Engineer: The target is an NlpC/P60 domain-containing protein from Pseudomonadota: MRSSILAIFLSLSCLATAPCQADQVAEDFHTVRQQLADEPSLLERTGESAEKAAERALAFIGIRYRRGGSSPETGFDCSGLVNHVFKSVGTVLPRTAREMSHRGETVHKDELQPGDLVFFNTMRRAFSHVGIYLGNQQFVHAPASGGKVRIDDLREKYWGKRYNGARRIDGI

The starting antibody Fv, numbered sequentially along each chain, is: VH: QVQLQESGAGLVKPSETLSLTCGVAGGSISDYSWSWIRQPPGKGLEWIGEIRDDGITNYNPSLKSRVTISVDTSKSQFSLKLSSVTAADTAVYYCARLYYYDGFPTGLAYWGQGTLVTVSS VL: DIQMTQSPSILSASVGDRVTITCRASQSNVLDTAWYQQKPGKAPTLVIYDDDNLQSGVPSRFSGTESGTEFTLTISSLQPDDFATYYCQQSGIGPLTFGQGTKLEIK

Backbone model:
Amino acid sequence: MRSSILAIFLSLSCLATAPCQADQVAEDFHTVRQQLADEPSLLERTGESAEKAAERALAFIGIRYRRGGSSPETGFDCSGLVNHVFKSVGTVLPRTAREMSHRGETVHKDELQPGDLVFFNTMRRAFSHVGIYLGNQQFVHAPASGGKVRIDDLREKYWGKRYNGARRIDGI
Amino acid sequence: QVQLQESGAGLVKPSETLSLTCGVAGGSISDYSWSWIRQPPGKGLEWIGEIRDDGITNYNPSLKSRVTISVDTSKSQFSLKLSSVTAADTAVYYCARLYYYDGFPTGLAYWGQGTLVTVSS
Amino acid sequence: DIQMTQSPSILSASVGDRVTITCRASQSNVLDTAWYQQKPGKAPTLVIYDDDNLQSGVPSRFSGTESGTEFTLTISSLQPDDFATYYCQQSGIGPLTFGQGTKLEIK
């Protein structure tokens, strides 16, 4: 039943072809889900609620960024997306990225698992941006004005330089 | 296309408050980060500060005690107040907006034409 | 705070020359850099963003590079329109800071 998400080689192929597309994202999600199912020890390390939240965030790909946004109808900002999907699996998180950075357990970059929160400095402040890790160096987030909910890669220069750490949220 | 224009008094007396407004046309003011930059005559650029799309301000530490940046969304304007001015505050003042590349904020791509403010008794 | 030390302060060159302007950051935590061109009496204009990306409308003879704490602007074949003052600017944790500028003059 636990479907964990890993980033996959298909994301590299899709990066060469286009901006974020629903079909590309659906294929990435399906392939990552299969890879996680083939690795039982990885599934044992992820919490069911956080993994489900990561899966649910994928349903909002293409929803526009809106500052202060907390729903698919209004659009999302970065922490609004995370807050919304974690709420849907019974976990109430604080509204801001900085407050979220104090929740759960610190996770080293080499130990990231699907559902972990990943944090970035995008506005000259540590922990000013948050996304949900999907596996294989990929995360889903609402980026900024002019953007839409999408998958990006920690190996890209922009995100790699801004990485601020990660937190693992235990569901209850 | 976004257009920015500074306005305000060009002459301010020492110890008083410098006050400028930047009018924003051709785009939303509430979705972006807005900056003030100054340039003393014949000298380089100095970042004064910014107001972010979430309302948080960041100021240059060298000026922080004297600077207030605010936004008025109903007028599509943001403003600068610099208190307790001296002759050292004489400069061309620019307002500017960050460039968003593929949803990522970077570089200052949109600038006003600048306005000279002279501090003199 | 990150200081950007820009060199040279004045660069004399001829049309057709290859020129390089350098900025060095005081710390390794620069997140991105930009380069601006400013002509007398005008506002700065963005030339390079995020270290090495060319702004739309800027001629391809302009390029940027990054190596550790050293950032460069190169003009591969100088044209008359390129004589101006150039500034680097960094973004990181803390205030935005500019280099002190390079005046590119006709020899």

Analyst: All structures and binding outcomes here are computed, and would need experiments to confirm them.

Engineer: With the starting design as the reference, what does H:G103W+L:D51Q do to affinity?

Analyst: It lowers predicted affinity. Light-chain L:D51 forms salt bridges with target K157 and K161, which neutral glutamine cannot keep. Heavy-chain H:G103 lies against the target's P143–G147 loop, where tryptophan may not fit. The variant has no reliable pose, so both explanations are inferences.

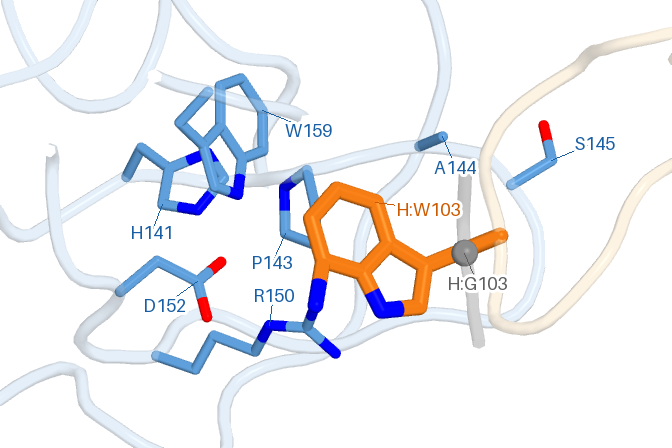
H:G103W, with the old residue gray, the new one orange, and target residues including P143, A144 and S145 blue. Only one of the repeated predictions is pictured each time, with dashes for its possible hydrogen bonds; the text goes by what most predictions agree on, which may be fewer bonds.

Engineer: Does H:D53Q+H:F104D+L:D51W+L:S91K make a weaker binder?

Analyst: Yes, far weaker in the prediction, with no dependable pose. In the reference, H:F104 rests against target R150, Y158 and W159, H:D53 contacts target R67, and L:S91 hydrogen-bonds to target R124. Putting lysine beside that arginine and removing the L:D51 salt bridges could both hurt.

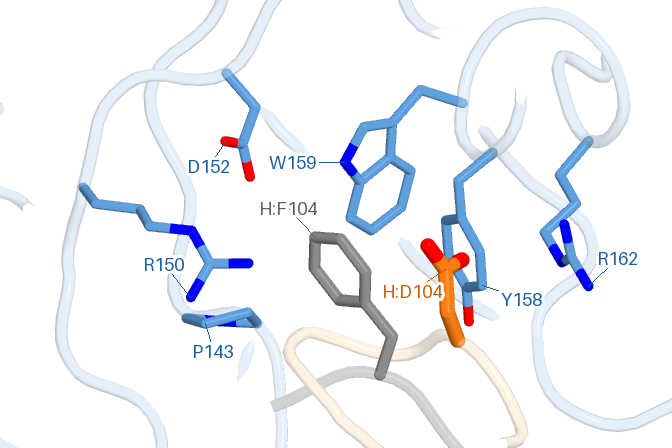
H:F104D, overlaid on the reference pose, near target R150, Y158 and W159.

Engineer: Would H:Y100T+H:F104W+L:D32S+L:D51N lose grip on the target?

Analyst: Yes, its modelled grip loosens greatly. Its placement is uncertain, but it neutralizes the aspartates that pair with target K157, K161 and R162. It also removes the H:Y100 ring lying against target A144.

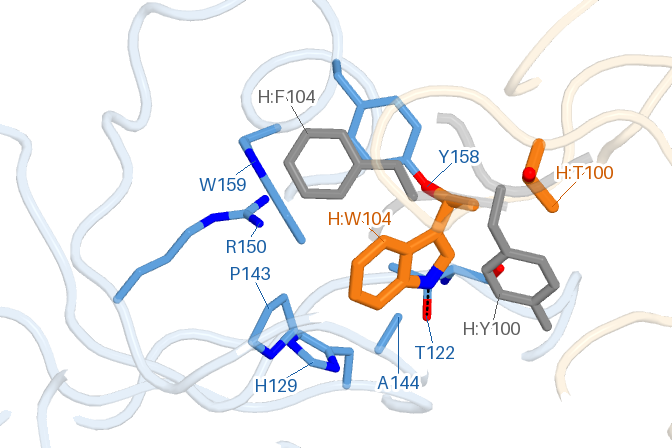
H:F104W and H:Y100T near target A144, R150, Y158 and W159.

Engineer: Is H:R52Q+H:F104P less sticky?

Analyst: No, it is predicted to be about equally sticky, so the reference stays. Glutamine keeps the H:R52 hydrogen bond to the backbone of target M123 and replaces a like-charge encounter with target R125 with a hydrogen bond. H:D54 gains a salt bridge to that arginine. Proline gives up the H:F104 packing, so gains and losses may cancel.

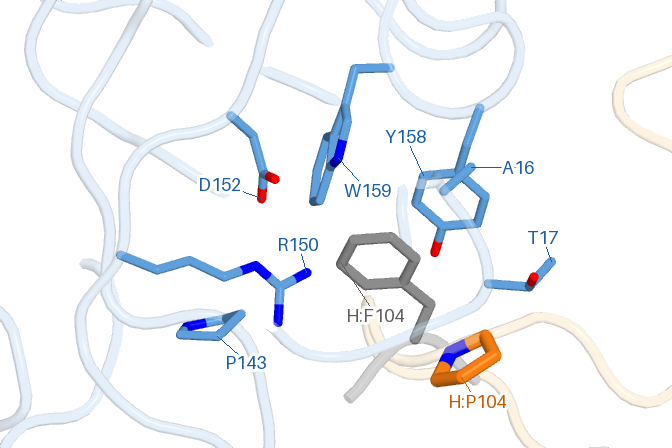
H:F104P near target R150, Y158 and W159.

Engineer: Is H:R52V+H:D54Y+H:D102Y+L:L31E better, worse or the same?

Analyst: About the same in predicted binding, and it is not kept. Valine loses the contacts with target M123, while H:Y102 lies against target E156, Y158 and W159. L:E31 trades packing for a hydrogen bond to target N121. The pose shifts and L:D51 loses its bridge to target K157, making individual effects hard to separate.

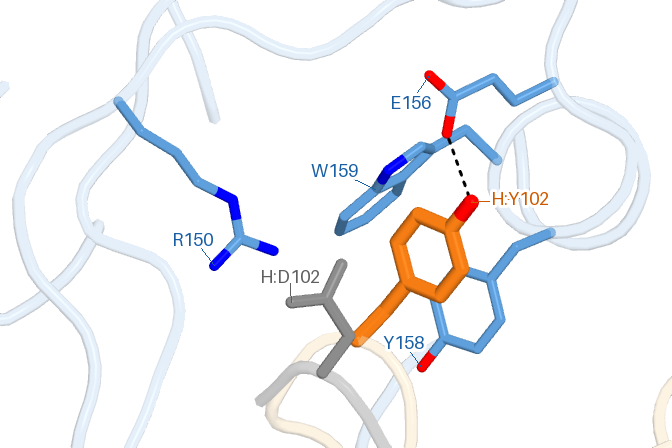
H:D102Y near target R150, E156, Y158 and W159, with the old binder overlaid on the new pose.

Engineer: What does H:E50W+L:L31Y+L:D32Q do to affinity?

Analyst: Computed affinity falls sharply, and no clear pose emerges. H:E50 and L:D32 normally pair with target R124 and R162, respectively. Both charges disappear, and the new rings may crowd those arginines.

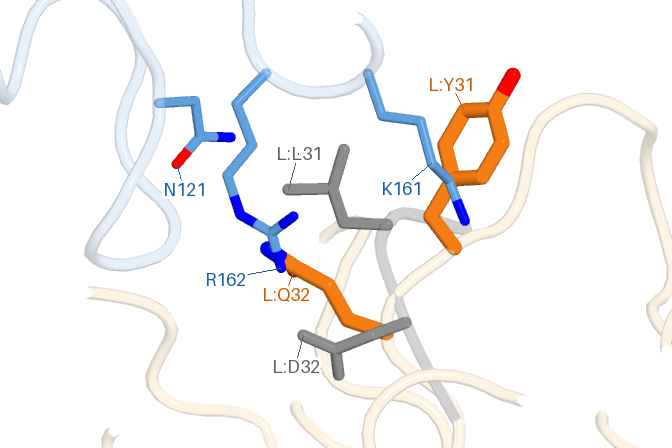
L:L31Y and L:D32Q, overlaid on the reference pose, near target N121, K161 and R162.

Engineer: Does L:V30I+L:D32G weaken binding?

Analyst: Yes, it is predicted to. L:V30 only grazes target K161, and isoleucine is a modest change. Losing the L:D32 salt bridge to target R162 seems a plausible cause, though the pose is unresolved and neither substitution appears alone.

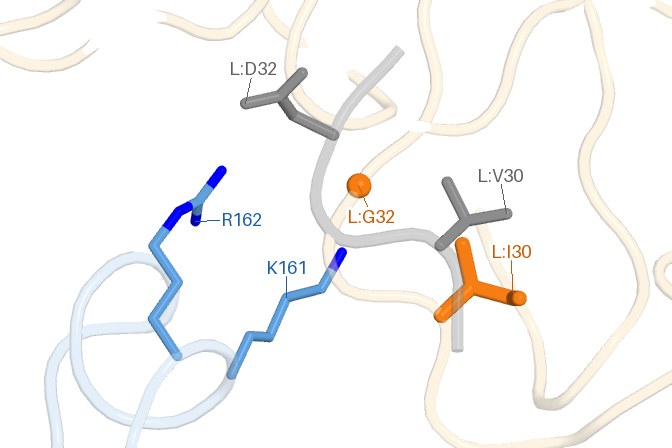
L:D32G and L:V30I beside target K161 and R162.

Engineer: Would H:D31K+L:D32G+L:D50S loosen the grip?

Analyst: Yes, the expected grip is far looser, with no trustworthy pose. The bridge to target R162 goes again. H:D31 and L:D50 make backbone hydrogen bonds with target S145 and K157, and replacing these acids probably also reduces attraction to this basic surface.

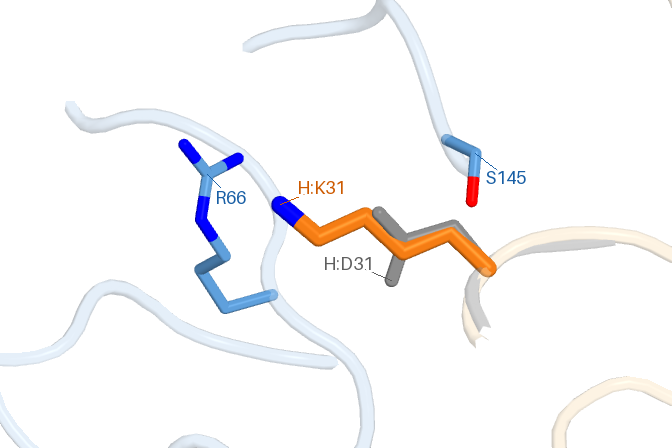
H:D31K, overlaid on the reference pose, near target R66 and S145.

Engineer: With L:D51K+L:L96V, does the binder become less sticky?

Analyst: Yes, much less, by prediction. The geometry is uncertain, but lysine would face target K157 and K161 with a like charge where aspartate forms salt bridges. Valine also shortens the side chain that rests on target R124.

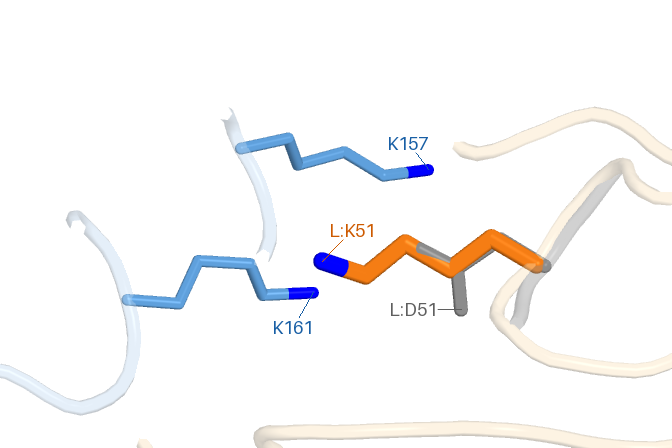
L:D51K, overlaid on the reference pose, beside target K157 and K161.

Engineer: How does H:D31G+H:R52Q+H:I56R+L:D32Y compare with the reference?

Analyst: Predicted binding is worse, without a settled pose. H:R52Q appears in an earlier neutral variant, so suspicion falls more on the others. L:D32Y removes the charge partner of target R162, and H:I56R adds positive charge near target R125.

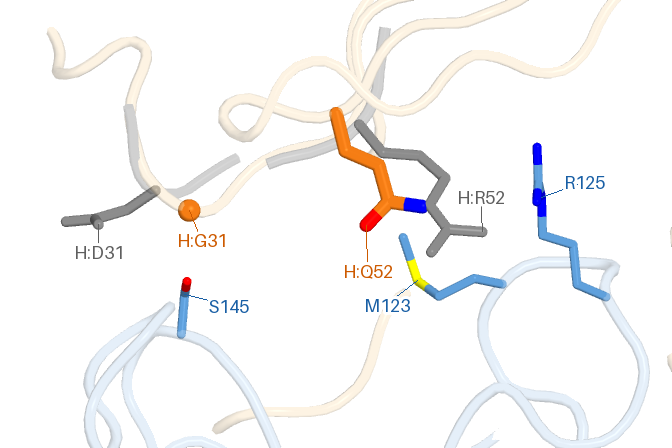
H:R52Q and H:D31G with target M123, R125 and S145.

Engineer: What happens to affinity with L:L31F+L:G92F?

Analyst: Predicted affinity drops steeply. L:L31 fits against target N121 and R162, while L:G92 just brushes target R124. The rigid rings may need more room than these sites offer, though there is no reliable structure to show it.

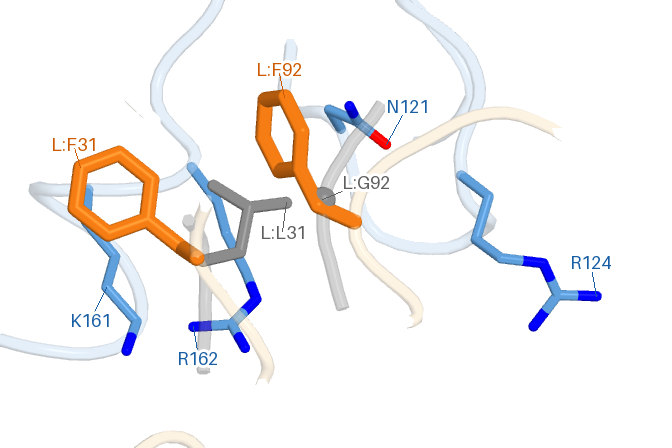
L:L31F and L:G92F near target N121, R124, K161 and R162.

Engineer: Is H:D53W+H:D54Y+H:I56E+L:S91N a weaker binder?

Analyst: Yes, far weaker as modelled, and its pose is unclear. Bulky aromatics replace the acids near target R67, and the L:S91 hydrogen bond to target R124 may be disturbed. Any benefit from glutamate near target R125 appears insufficient.

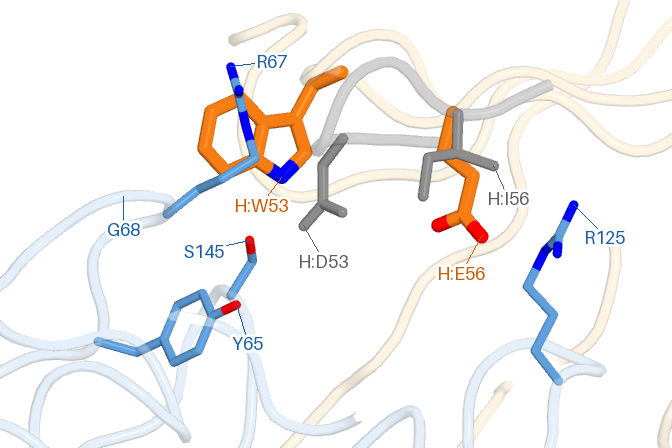
H:D53W and H:I56E, overlaid on the reference pose, near target Y65, R67 and R125.

Engineer: Would H:N58L+L:V30I lose grip?

Analyst: Yes, its computed grip loosens greatly. Leucine cannot keep the H:N58 hydrogen bond to target R125, while L:V30 has only marginal contact with target K161. With no dependable pose, these contacts do not fully explain so large a loss.

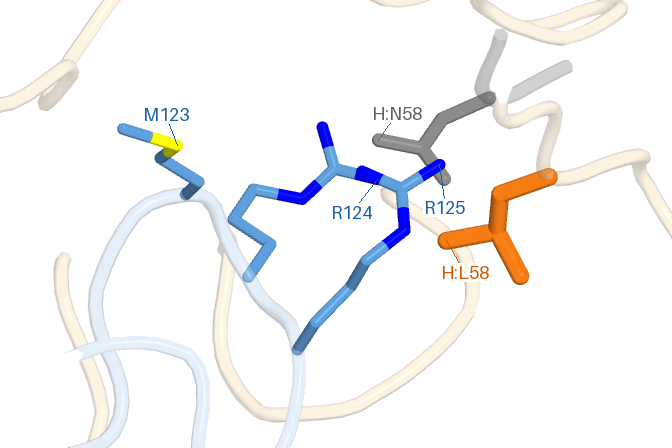
H:N58L beside target M123, R124 and R125.

Engineer: Does H:R52H+H:P105E make the binder less sticky?

Analyst: No, it is predicted to be stickier and becomes the reference. Histidine keeps the contacts with target M123 and settles against target R125, probably relieving the repulsion between arginines. Where proline makes only glancing contact, H:E105 forms a salt bridge with target R124 and backbone hydrogen bonds with target M123 and Y158. H:D54 and H:D102 also gain bridges to target R125 and R150. Either substitution could drive the gain.

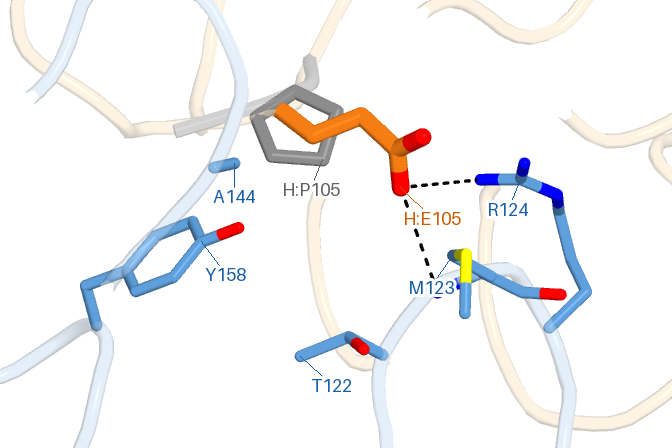
H:P105E among target T122, M123, R124, A144 and Y158.

Engineer: Is H:N58L+H:D102Y+L:P95S better or worse than this new reference, or the same?

Analyst: Better in predicted binding, so all three carry forward. H:N58 now only skims target R124, whereas leucine lies against both R124 and R125, whose long stems can accept nonpolar partners. That changed setting, or the different accompanying substitutions, may explain why H:N58L fares differently here. L:S95 makes little contact, and the salt bridges from H:D102 and H:E105 are lost, so the contacts explain the gain only partly.

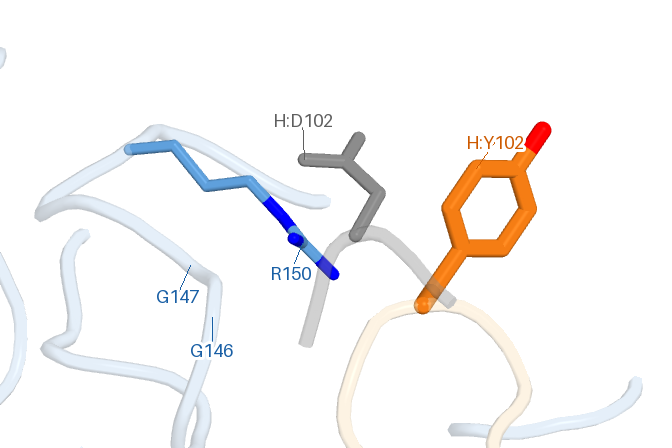
H:D102Y near target G146, G147 and R150.

Engineer: What does H:L98W+H:F104I+H:E105P+L:D50E do to affinity?

Analyst: It raises predicted affinity, and this becomes the reference. All three heavy-chain positions go from faint contact to packing: H:W98 against target M123 and R124, H:I104 against target Y158 and W159, and the restored H:P105 against target M123. L:E50 exchanges a backbone hydrogen bond with target K157 for contact with Y158. A closer nonpolar fit probably helps, but no substitution is isolated.

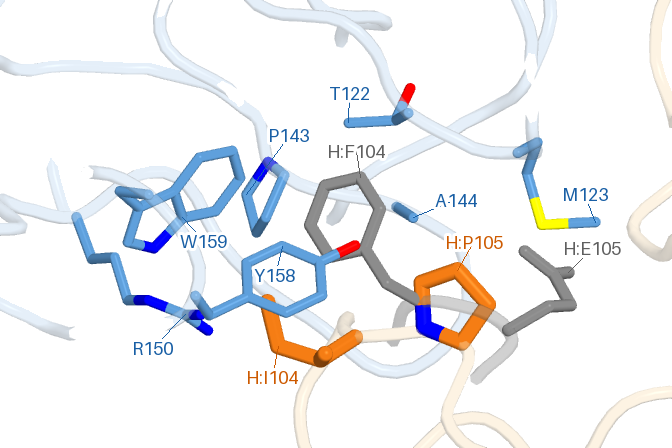
H:F104I and H:E105P near target M123, Y158 and W159.

Engineer: Does H:W98Y+L:V30E+L:S91Q make a weaker binder?

Analyst: Yes, it is predicted to be weaker, so the reference stays. Tyrosine hydrogen-bonds to target R124 but loses tryptophan's contact with target M123, and H:H52 loses its bond to that methionine's backbone. L:V30E gives up a backbone hydrogen bond with target K161, while L:Q91 keeps serine's contacts. A looser hold on target M123 and K161 may be responsible.

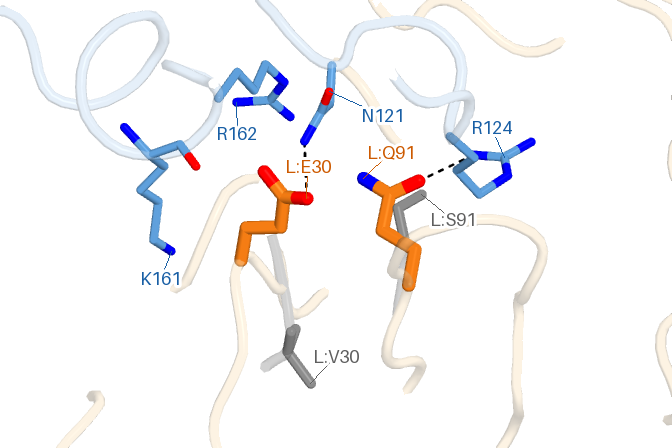
L:S91Q and L:V30E near target N121, R124, K161 and R162.

Engineer: Which design is best overall?

Analyst: The current reference, which is predicted to bind far better than the start. It carries H:R52H+H:N58L+H:L98W+H:D102Y+H:F104I+L:D50E+L:P95S: VH: QVQLQESGAGLVKPSETLSLTCGVAGGSISDYSWSWIRQPPGKGLEWIGEIHDDGITLYNPSLKSRVTISVDTSKSQFSLKLSSVTAADTAVYYCARWYYYYGIPTGLAYWGQGTLVTVSS VL: DIQMTQSPSILSASVGDRVTITCRASQSNVLDTAWYQQKPGKAPTLVIYEDDNLQSGVPSRFSGTESGTEFTLTISSLQPDDFATYYCQQSGIGSLTFGQGTKLEIK

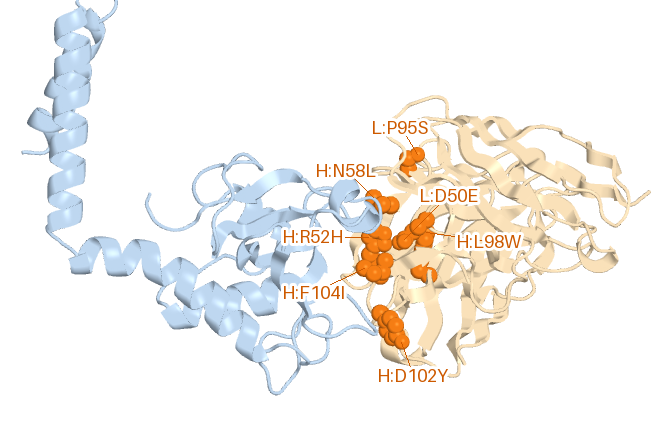
The final complex, with the target pale blue, the binder pale orange, and side chains that differ from the start as orange spheres.

Engineer: What does this target want from a binder?

Analyst: The predictions favor acids facing its basic residues: H:E50 for target R124, H:D54 for R125, L:D32 for R162 and L:D51 for K157. They also favor close packing around the target's M123–R125 loop, from a large ring at H:W98, a hydrogen-bonding ring at H:H52, and nonpolar side chains at H:I56, H:L58, H:P105 and L:L96. Hydrophobic H:I104 covers target Y158 and W159, while tiny H:G103 bonds backbone to backbone with target A144.

They disfavor variants that remove the L:D32 or L:D51 charge, add positive charge near the target's lysines and arginines, or put bulky rings at H:D53, H:G103, L:L31 or L:G92. These preferences all come from combined substitutions, and H:N58L shows that the same change can belong to a better or a worse variant depending on its company.